# An antibody Fv against a Pseudonocardia amidase

The surface covered by this antibody Fv is largely helical, with tyrosine and leucine side chains lying among charged ones. It belongs to an amidase from an unclassified Pseudonocardia, and the sequence may represent just one domain.

Target: MSVITKLRSEVDVVLTRLAAARAAGLPYETYLHRAHLQDLMDTAARHGVDPDTWVDRSTLPLPTLTDP

Starting design: VH: EVQLVESGGGLVQPGGSLRLSCAASGFTLSKRVIHWVRQAPGKGLEWVAGIILDGGLIYYADSVKGRFTISADTSKNTAYLQMNSLRAEDTAVYYCARANVSLEGAMEYWGQGTLVTVSS VL: DIQMTQSPSSLSASVGDRVTITCRASQFVGPYSLAWYQQKPGKAPKLLIYGASNLQSGVPSRFSGSGSGTDFTLTISSLQPEDFATYYCQQHGNLPLTFGQGTKVEIK

A model of the two together, with the target as the first chain:
């Protein structure tokens, strides 16, 4: 399995987990999965993949939790 | 090699203050999650505070809110725990730990701990 | 706050025994928000299992984790001399982060 194929698979798993955490109303878990996704997207970019072809960023929560 | 080293523990009277340091090497603190976890002698693990360095979000256990302040200096690759108004029940070994988002948020790396003793 | 209760608080076992430790949460913990740690006297905790069931790199395959929701289990399939330690579960699905009270595994 190529690095790119493995990386795409990991992105898909984390997207599923992010959606589940959001639906369950778990803000810390949502942050953790969003941060994990960002690391995977950054890794994809280092391998020459435009991560926006894999992930629609406009559908994601912010990558950080903001002070209340 | 990823490493966390705590320092700053010692003996202090009730009502006193200490600042603990958690020096990181082998990785940069930016965009990382650092927690402080303590363990009273002969007791279990208790989470104390956490800092999410991406965005600067900070959380505390209720037992330390208003008395402890977690911070970080990314230029020194070091996290801190400022402990004020110390009480006997704060006596513990204090660990810093890094949560790894690729491991579902589990605390992958721990320092060796630094002992804080609050005693008259 | 989510309280984590481990059972048993201590156990005695022989080398080669199958050991099972349970961890119960006072409310729902997502299946990915549970970790298990091993701690030996005078040492920092060591991560064994993350995401309830994933074995950390370098951890022997005799360790396994299972469960979801409120009930979680750590299993050591064949206890070895180096496994005599205290084991903690920990949830990180909601703040404050909380640990179980620990399970001490002792030589029989």
């Amino acid at each position: 399995m190529s690095v790119i194929t493995k990386l795409r698979s990991e992105v898909d798993v984390v997207l599923t987990r992010l959606a589940a955490a959001r639906a369950a109303g778990l803000p810390y878990e949502t942050y953790l999965h969003r941060a994990h996704l960002q690391d995977l997207m950054d890794t994809a970019a280092r391998h020459g993949v435009d991560p926006d072809t894999w992930v629609d960023r406009s559908t994601l929560p912010l990558p950080t939790l903001t002070d209340p | 090699e990823v490493q966390l080293v705590e320092s700053g523990g010692g003996l202090v009277q009730p009502g006193g203050s200490l600042r603990l340091s958690c020096a990181a090497s082998g990785f940069t603190l930016s965009k990382r999650v650092i927690h402080w976890v303590r363990q009273a002698p002969g007791k279990g693990l208790e989470w104390v505070a956490g800092i999410i360095l991406d965005g600067g979000l900070i959380y505390y256990a209720d037992s330390v809110k208003g008395r402890f302040t977690i911070s970080a200096d990314t230029s020194k690759n070091t996290a801190y725990l400022q402990m004020n108004s110390l009480r006997a029940e704060d006596t513990a070994v204090y660990y810093c730990a890094r949560a790894n988002v690729s491991l579902e948020g589990a605390m992958e790396y721990w320092g060796q701990g630094t002992l804080v003793t609050v005693s008259s | 706050d989510i309280q984590m209760t481990q059972s048993p608080s201590s156990l005695s076992a022989s080398v080669g025994d199958r050991v099972t430790i349970t961890c119960r949460a006072s409310q729902f913990v997502g299946p990915y928000s549970l970790a298990w740690y091993q701690q030996k006297p005078g040492k920092a905790p060591k991560l064994l299992i993350y995401g309830a069931s994933n074995l950390q790199s370098g951890v022997p395959s005799r360790f396994s984790g299972s469960g979801s929701g409120t009930d979680f289990t750590l299993t050591i399939s064949s206890l070895q001399p180096e496994d005599f330690a205290t084991y903690y579960c920990q949830q990180h699905g909601n703040l404050p982060l909380t640990f179980g009270q620990g399970t001490k595994v002792e030589i029989k």

All structures and binding effects described here are computed, not measured. Binder residues carry the prefix H: (heavy chain) or L: (light chain), target residues carry none, and numbering is sequential along each chain.

In the starting design, which is the initial running best, H:His35, H:Ile52, L:Leu95 and L:Leu97 surround Tyr28, while H:Val33 and H:Ile52 meet Tyr31. CDR-H3 reaches Arg17 and His36, and the light chain hydrogen-bonds to Glu29.

## H:D54S + H:E104Y + H:G105M

H:Asp54 in CDR-H2 grazes Tyr31, Pro63 and Thr64. In CDR-H3, H:Glu104 forms a salt bridge with Arg17 and H:Gly105 brushes Leu32. Compared with the running best, this variant is predicted to bind worse. It cannot be placed reliably on the target, so its contacts are unknown. Lost charge pairing and added bulk are both plausible causes.

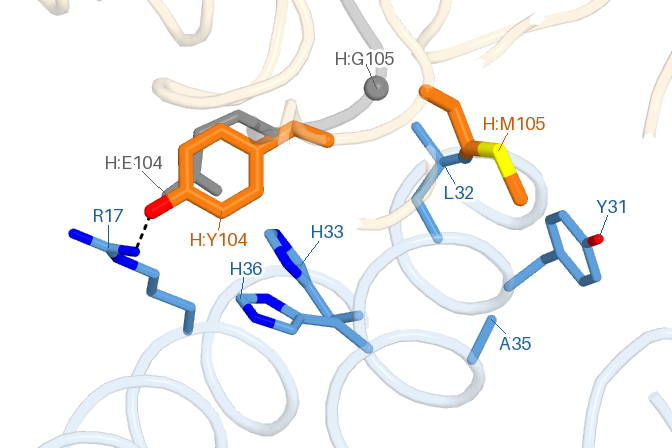
H:E104Y and H:G105M near Arg17, Leu32 and His36, with old side chains gray, new ones orange and target residues blue. Dashes in these pictures mark polar contacts in a single prediction; some don't hold up in repeat predictions, and the text doesn't count them.

## L:S33N + L:L95P

L:Ser33 in CDR-L1 hydrogen-bonds to Glu29, and L:Leu95 in CDR-L3 rests against Tyr28. Owing to these mutations, the modelled complex strengthens greatly, and the variant becomes the running best.

L:Asn33 only skims Glu29, which now bonds to L:Tyr32. L:Pro95 keeps the Tyr28 contact, H:Val33 joins it and L:Leu97 withdraws, while H:Asp54 settles against Tyr31. Proline may stiffen the loop while offering its ring to the tyrosine, though neither mutation is tested alone.

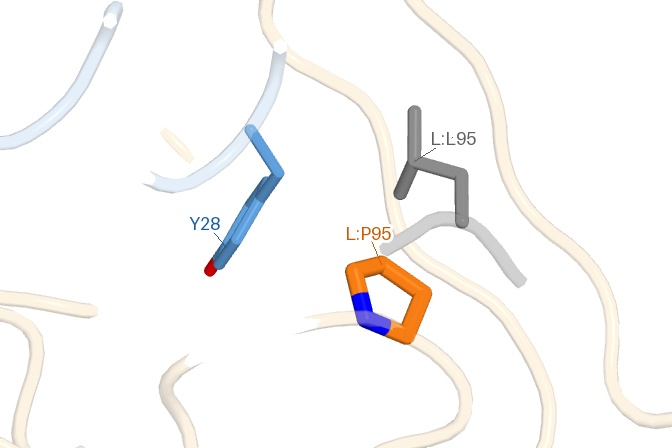
L:L95P beside Tyr28.

## H:D54E + H:G55A + H:E104D

H:Asp54 touches Tyr31, neighboring H:Gly55 has no lasting contact, and H:Glu104 pairs with Arg17. The prediction is an improvement on the running best, and all three mutations are carried forward.

The longer H:Glu54 hydrogen-bonds to Tyr31, and H:Ala55 lays its methyl group against that residue. The shorter H:Asp104 keeps Arg17 and adds a hydrogen bond to His36. These gains probably outweigh the loss of the H:Val101 contact with His36 and the L:Tyr32 bond to Glu29.

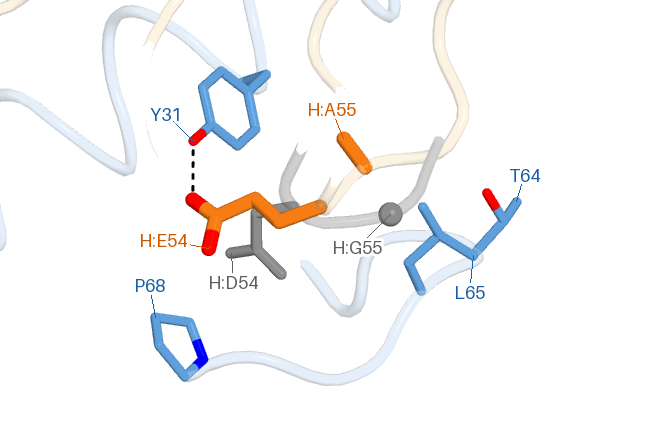
H:D54E and H:G55A near Tyr31, Thr64 and Leu65.

## H:D104E + L:P95I

H:Asp104 links Arg17 and His36, and L:Pro95 lies against Tyr28. Judged against the running best, this variant's predicted hold is looser. Glutamate keeps the salt bridge but releases His36, which H:Val101 picks up. Isoleucine still meets Tyr28, so any cost there may come from losing proline's rigidity.

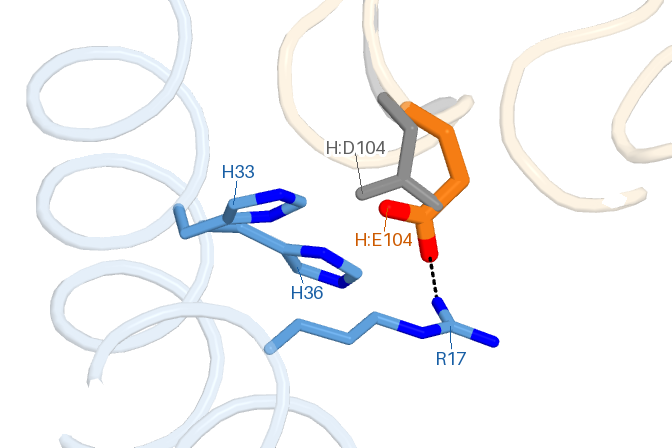
H:D104E with Arg17, His33 and His36.

## H:V33Y + H:D104Y + L:N33D

H:Val33 in CDR-H1 contacts Tyr28, H:Asp104 holds Arg17 and His36, and L:Asn33 hydrogen-bonds to Glu29 in the current model. With these mutations in place, the binder is expected to underperform the running best.

H:Tyr33 spreads over Tyr28, Tyr31 and Leu32 and bonds to the target backbone, but H:Glu54 loses Tyr31. H:Tyr104 merely leans on His36, while L:Asp33 leaves Glu29 to pair with Arg17. The new contacts apparently fail to repay the disrupted ones.

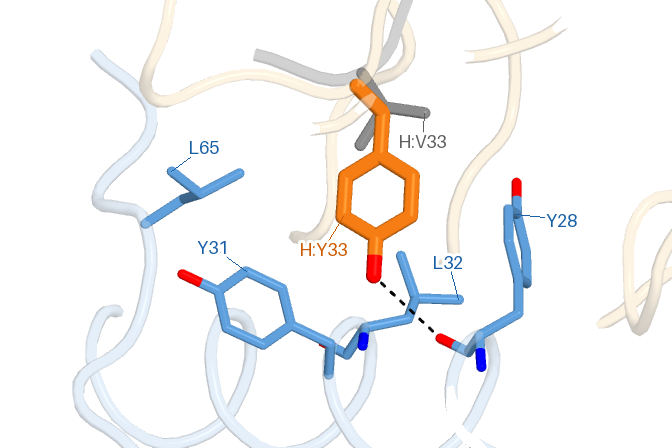
H:V33Y among Tyr28, Tyr31 and Leu32.

## H:L29V + L:G30N

Neither H:Leu29 in CDR-H1 nor L:Gly30 in CDR-L1 makes steady contact with the target. What follows from changing them is a predicted enhancement of binding, and this variant becomes the running best. The new residues also stay clear, although L:Asn94 gains a backbone hydrogen bond with Glu29. The effect may be indirect, through loop shape.

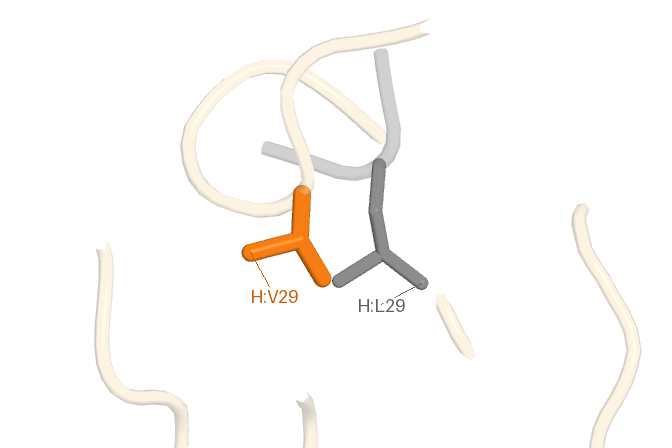
H:L29V, with no target residue close enough to draw.

## H:R32N + H:S102T

H:Arg32 in CDR-H1 has no regular partner, while H:Ser102 in CDR-H3 now hydrogen-bonds to Asp39. Predicted binding is about equivalent, so the running best stands. H:Asn32 stays unengaged, and threonine trades the hydrogen bond for packing against His36 and Asp39, seemingly an even exchange.

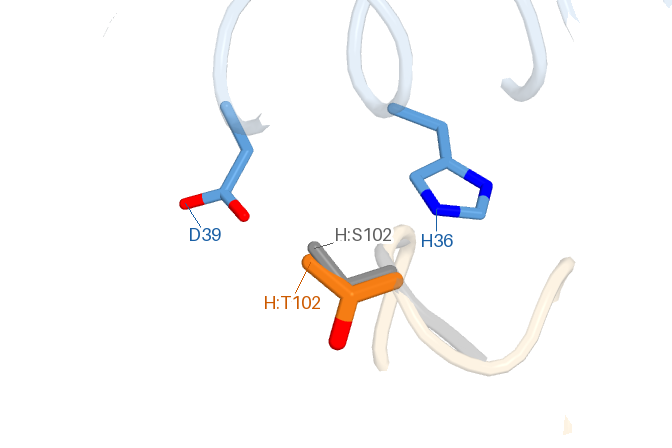
H:S102T beside His36 and Asp39.

## H:R32W + H:D104L

H:Arg32 is free of the target, whereas H:Asp104 engages Arg17 and His36. Owing to this pair of mutations, the computed complex weakens. Tryptophan finds no partner, and leucine only grazes the two residues that aspartate held. Removing the carboxylate from this polar site is the likeliest cause.

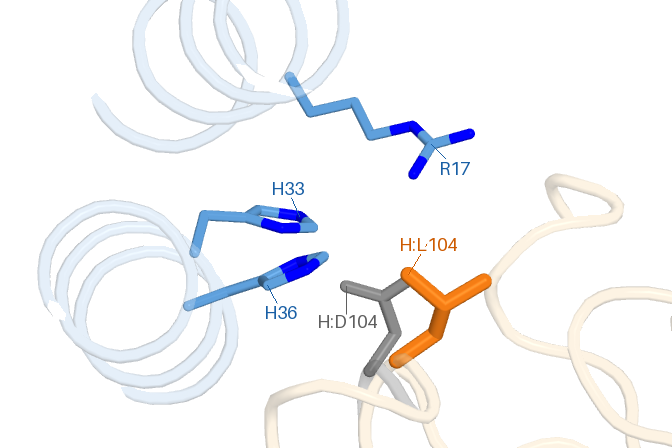
H:D104L near Arg17, His33 and His36.

## H:T28V + L:Y32I

H:Thr28 in CDR-H1 brushes Pro68, and L:Tyr32 in CDR-L1 lies against Arg17 and His33. The prediction is a regression from the running best. Valine loses the faint Pro68 contact, and isoleucine retains Arg17 but not His33. A broad aromatic ring probably spans these two better than a branched chain.

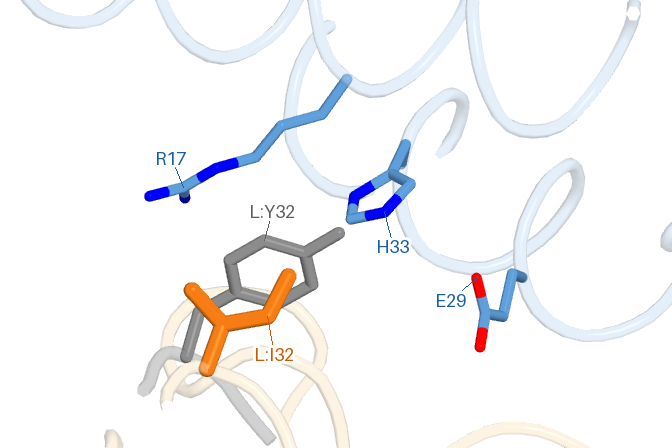
L:Y32I near Arg17, Glu29 and His33.

## H:R32L + L:P95T

H:Arg32 has no stable contact, and L:Pro95 sits against Tyr28. Relative to the running best, the modelled grip is looser. H:Leu32 remains unengaged and threonine still meets Tyr28, but the binder shifts: H:Val33 moves from Tyr31 to Leu32, H:Leu57 from Pro27 to Tyr31, and H:Ser102 loses Asp39. Proline may therefore help set the binding orientation.

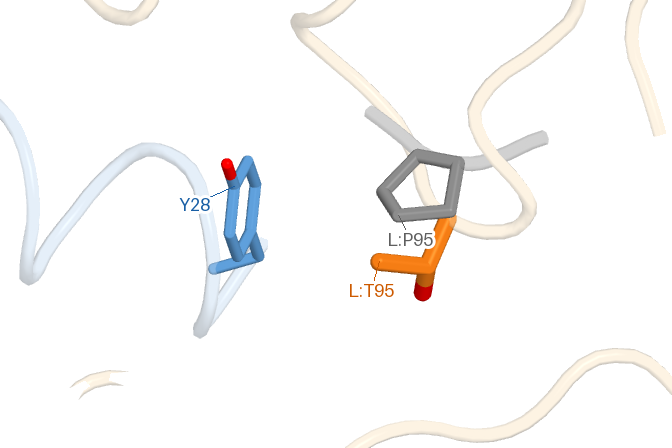
L:P95T beside Tyr28.

## H:G26N + H:S102T

H:Gly26 in CDR-H1 lies outside the interface, and H:Ser102 bonds to Asp39. With both replaced, the binder is predicted to roughly match the running best, which is retained. Asparagine makes no steady contact, threonine again nestles against His36 and Asp39, and H:Val101 gains a backbone bond with His36. Either small hydroxyl side chain seems acceptable.

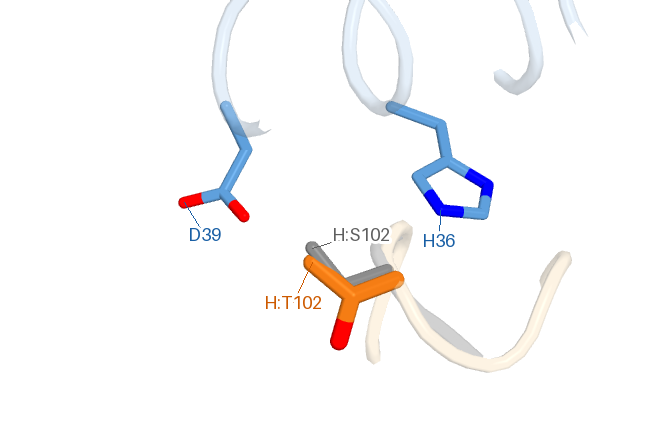
H:S102T with His36 and Asp39.

## H:G26L + L:G93Y

H:Gly26 is unengaged, and L:Gly93 in CDR-L3 lightly touches Tyr28 and Glu29. Changing them is expected to impair binding. Leucine finds no partner. Tyrosine reaches Leu26 and Glu29, and H:Val101 gains His36, but L:Asn94 loses its Glu29 bond and H:Glu54 its packing against Tyr31. The bulky ring may unsettle the surrounding fit.

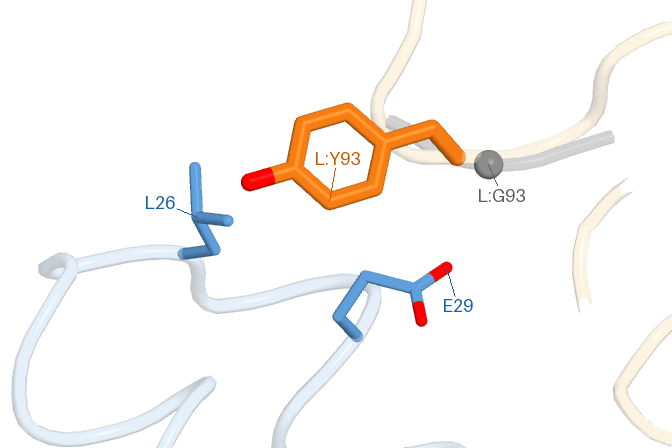
L:G93Y against Leu26 and Glu29.

## H:F27L + H:R32G

H:Phe27 and H:Arg32, both in CDR-H1, lack persistent target contacts. The variant is computed to be about equivalent to the running best and is not adopted. Leucine stays out of contact, while glycine makes a backbone hydrogen bond with Tyr31 that brings no evident net gain.

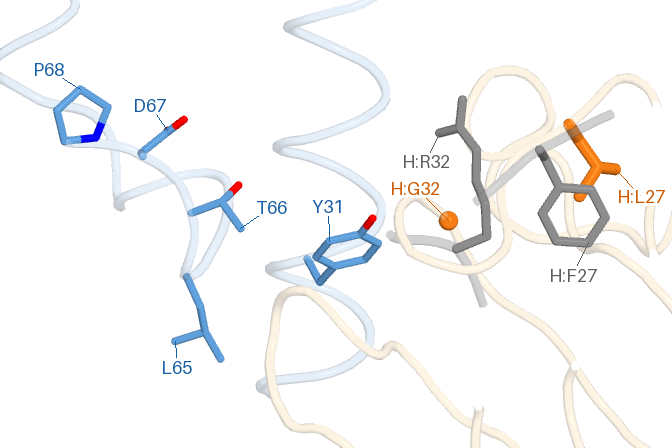
H:R32G and H:F27L near Tyr31, Leu65 and Pro68.

## H:F27W + H:S102Y

H:Phe27 does not engage the target, and H:Ser102 bonds to Asp39. With these mutations, the predicted complex weakens. Tryptophan adds no contact. Tyrosine gives up Asp39, bonds to Glu10 and lies against His36 and Leu40, while L:Asn94 loses its Glu29 bond. Either enlarged side chain could strain its loop.

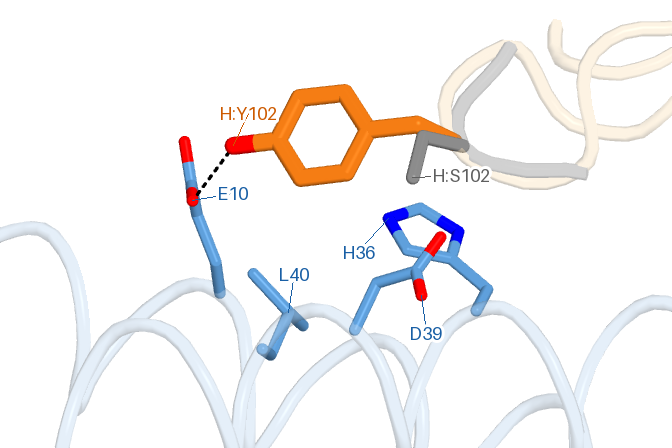
H:S102Y among Glu10, His36, Asp39 and Leu40.

## H:I34M + H:D104E

H:Ile34 in CDR-H1 has no steady target contact, while H:Asp104 joins Arg17 and His36. The prediction shows essentially no change, and the running best stays. Methionine is unengaged, and glutamate keeps Arg17, though the His36 bond and the L:Asn94 bond to Glu29 disappear. Both thus seem dispensable here, which suggests that L:P95I caused the earlier decline of H:D104E + L:P95I.

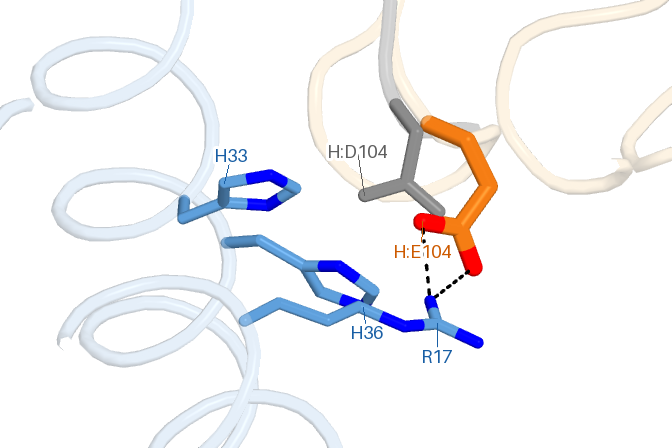
H:D104E near Arg17, His33 and His36.

## H:G26Y + L:Y32D

H:Gly26 is away from the target, and L:Tyr32 spans Arg17 and His33. Judged against the running best, the predicted hold is far looser.

H:Tyr26 finds no partner. Aspartate forms a salt bridge with Arg17 but abandons His33, and the hydrogen bonds from H:Ser102 to Asp39, H:Asp104 to His36 and L:Asn94 to Glu29 all vanish. Losing the ring and crowding another acid around Arg17 may disturb the site, though H:G26Y could contribute.

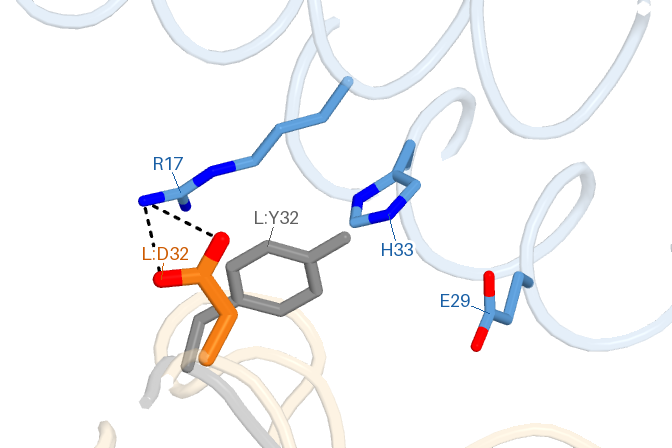
L:Y32D near Arg17, Glu29 and His33.

## The overall best design

The best design combines H:L29V + H:D54E + H:G55A + H:E104D + L:G30N + L:S33N + L:L95P. It is predicted to bind far better than the starting design, with a confidently modelled interface.

Final design: VH: EVQLVESGGGLVQPGGSLRLSCAASGFTVSKRVIHWVRQAPGKGLEWVAGIILEAGLIYYADSVKGRFTISADTSKNTAYLQMNSLRAEDTAVYYCARANVSLDGAMEYWGQGTLVTVSS VL: DIQMTQSPSSLSASVGDRVTITCRASQFVNPYNLAWYQQKPGKAPKLLIYGASNLQSGVPSRFSGSGSGTDFTLTISSLQPEDFATYYCQQHGNPPLTFGQGTKVEIK

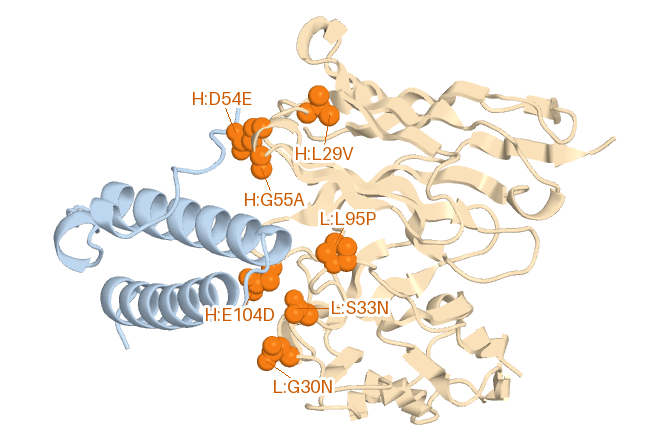
The whole final complex, with the target pale blue, the binder pale orange and side chains that differ from the start as orange spheres.

## What this target wants from a binder

The predictions favor close enclosure of Tyr28 and Tyr31. H:Val33 and H:Ile52 contact both. H:His35, H:Tyr59 and a rigid L:Pro95 complete the Tyr28 site, while H:Glu54 and a small H:Ala55 supply a hydrogen bond and packing at Tyr31.

On the polar side, they favor aspartate or glutamate at H:104 for Arg17, the ring of L:Tyr32 across Arg17 and His33, and serine or threonine at H:102 beside Asp39.

They disfavor variants that remove the H:104 charge, replace L:Pro95 or L:Tyr32, or put tyrosine at H:33, H:102 or L:93. Because mutations always come in groups, these preferences remain inferences. Added contacts, even a new salt bridge, do not ensure better predicted binding when existing ones are displaced.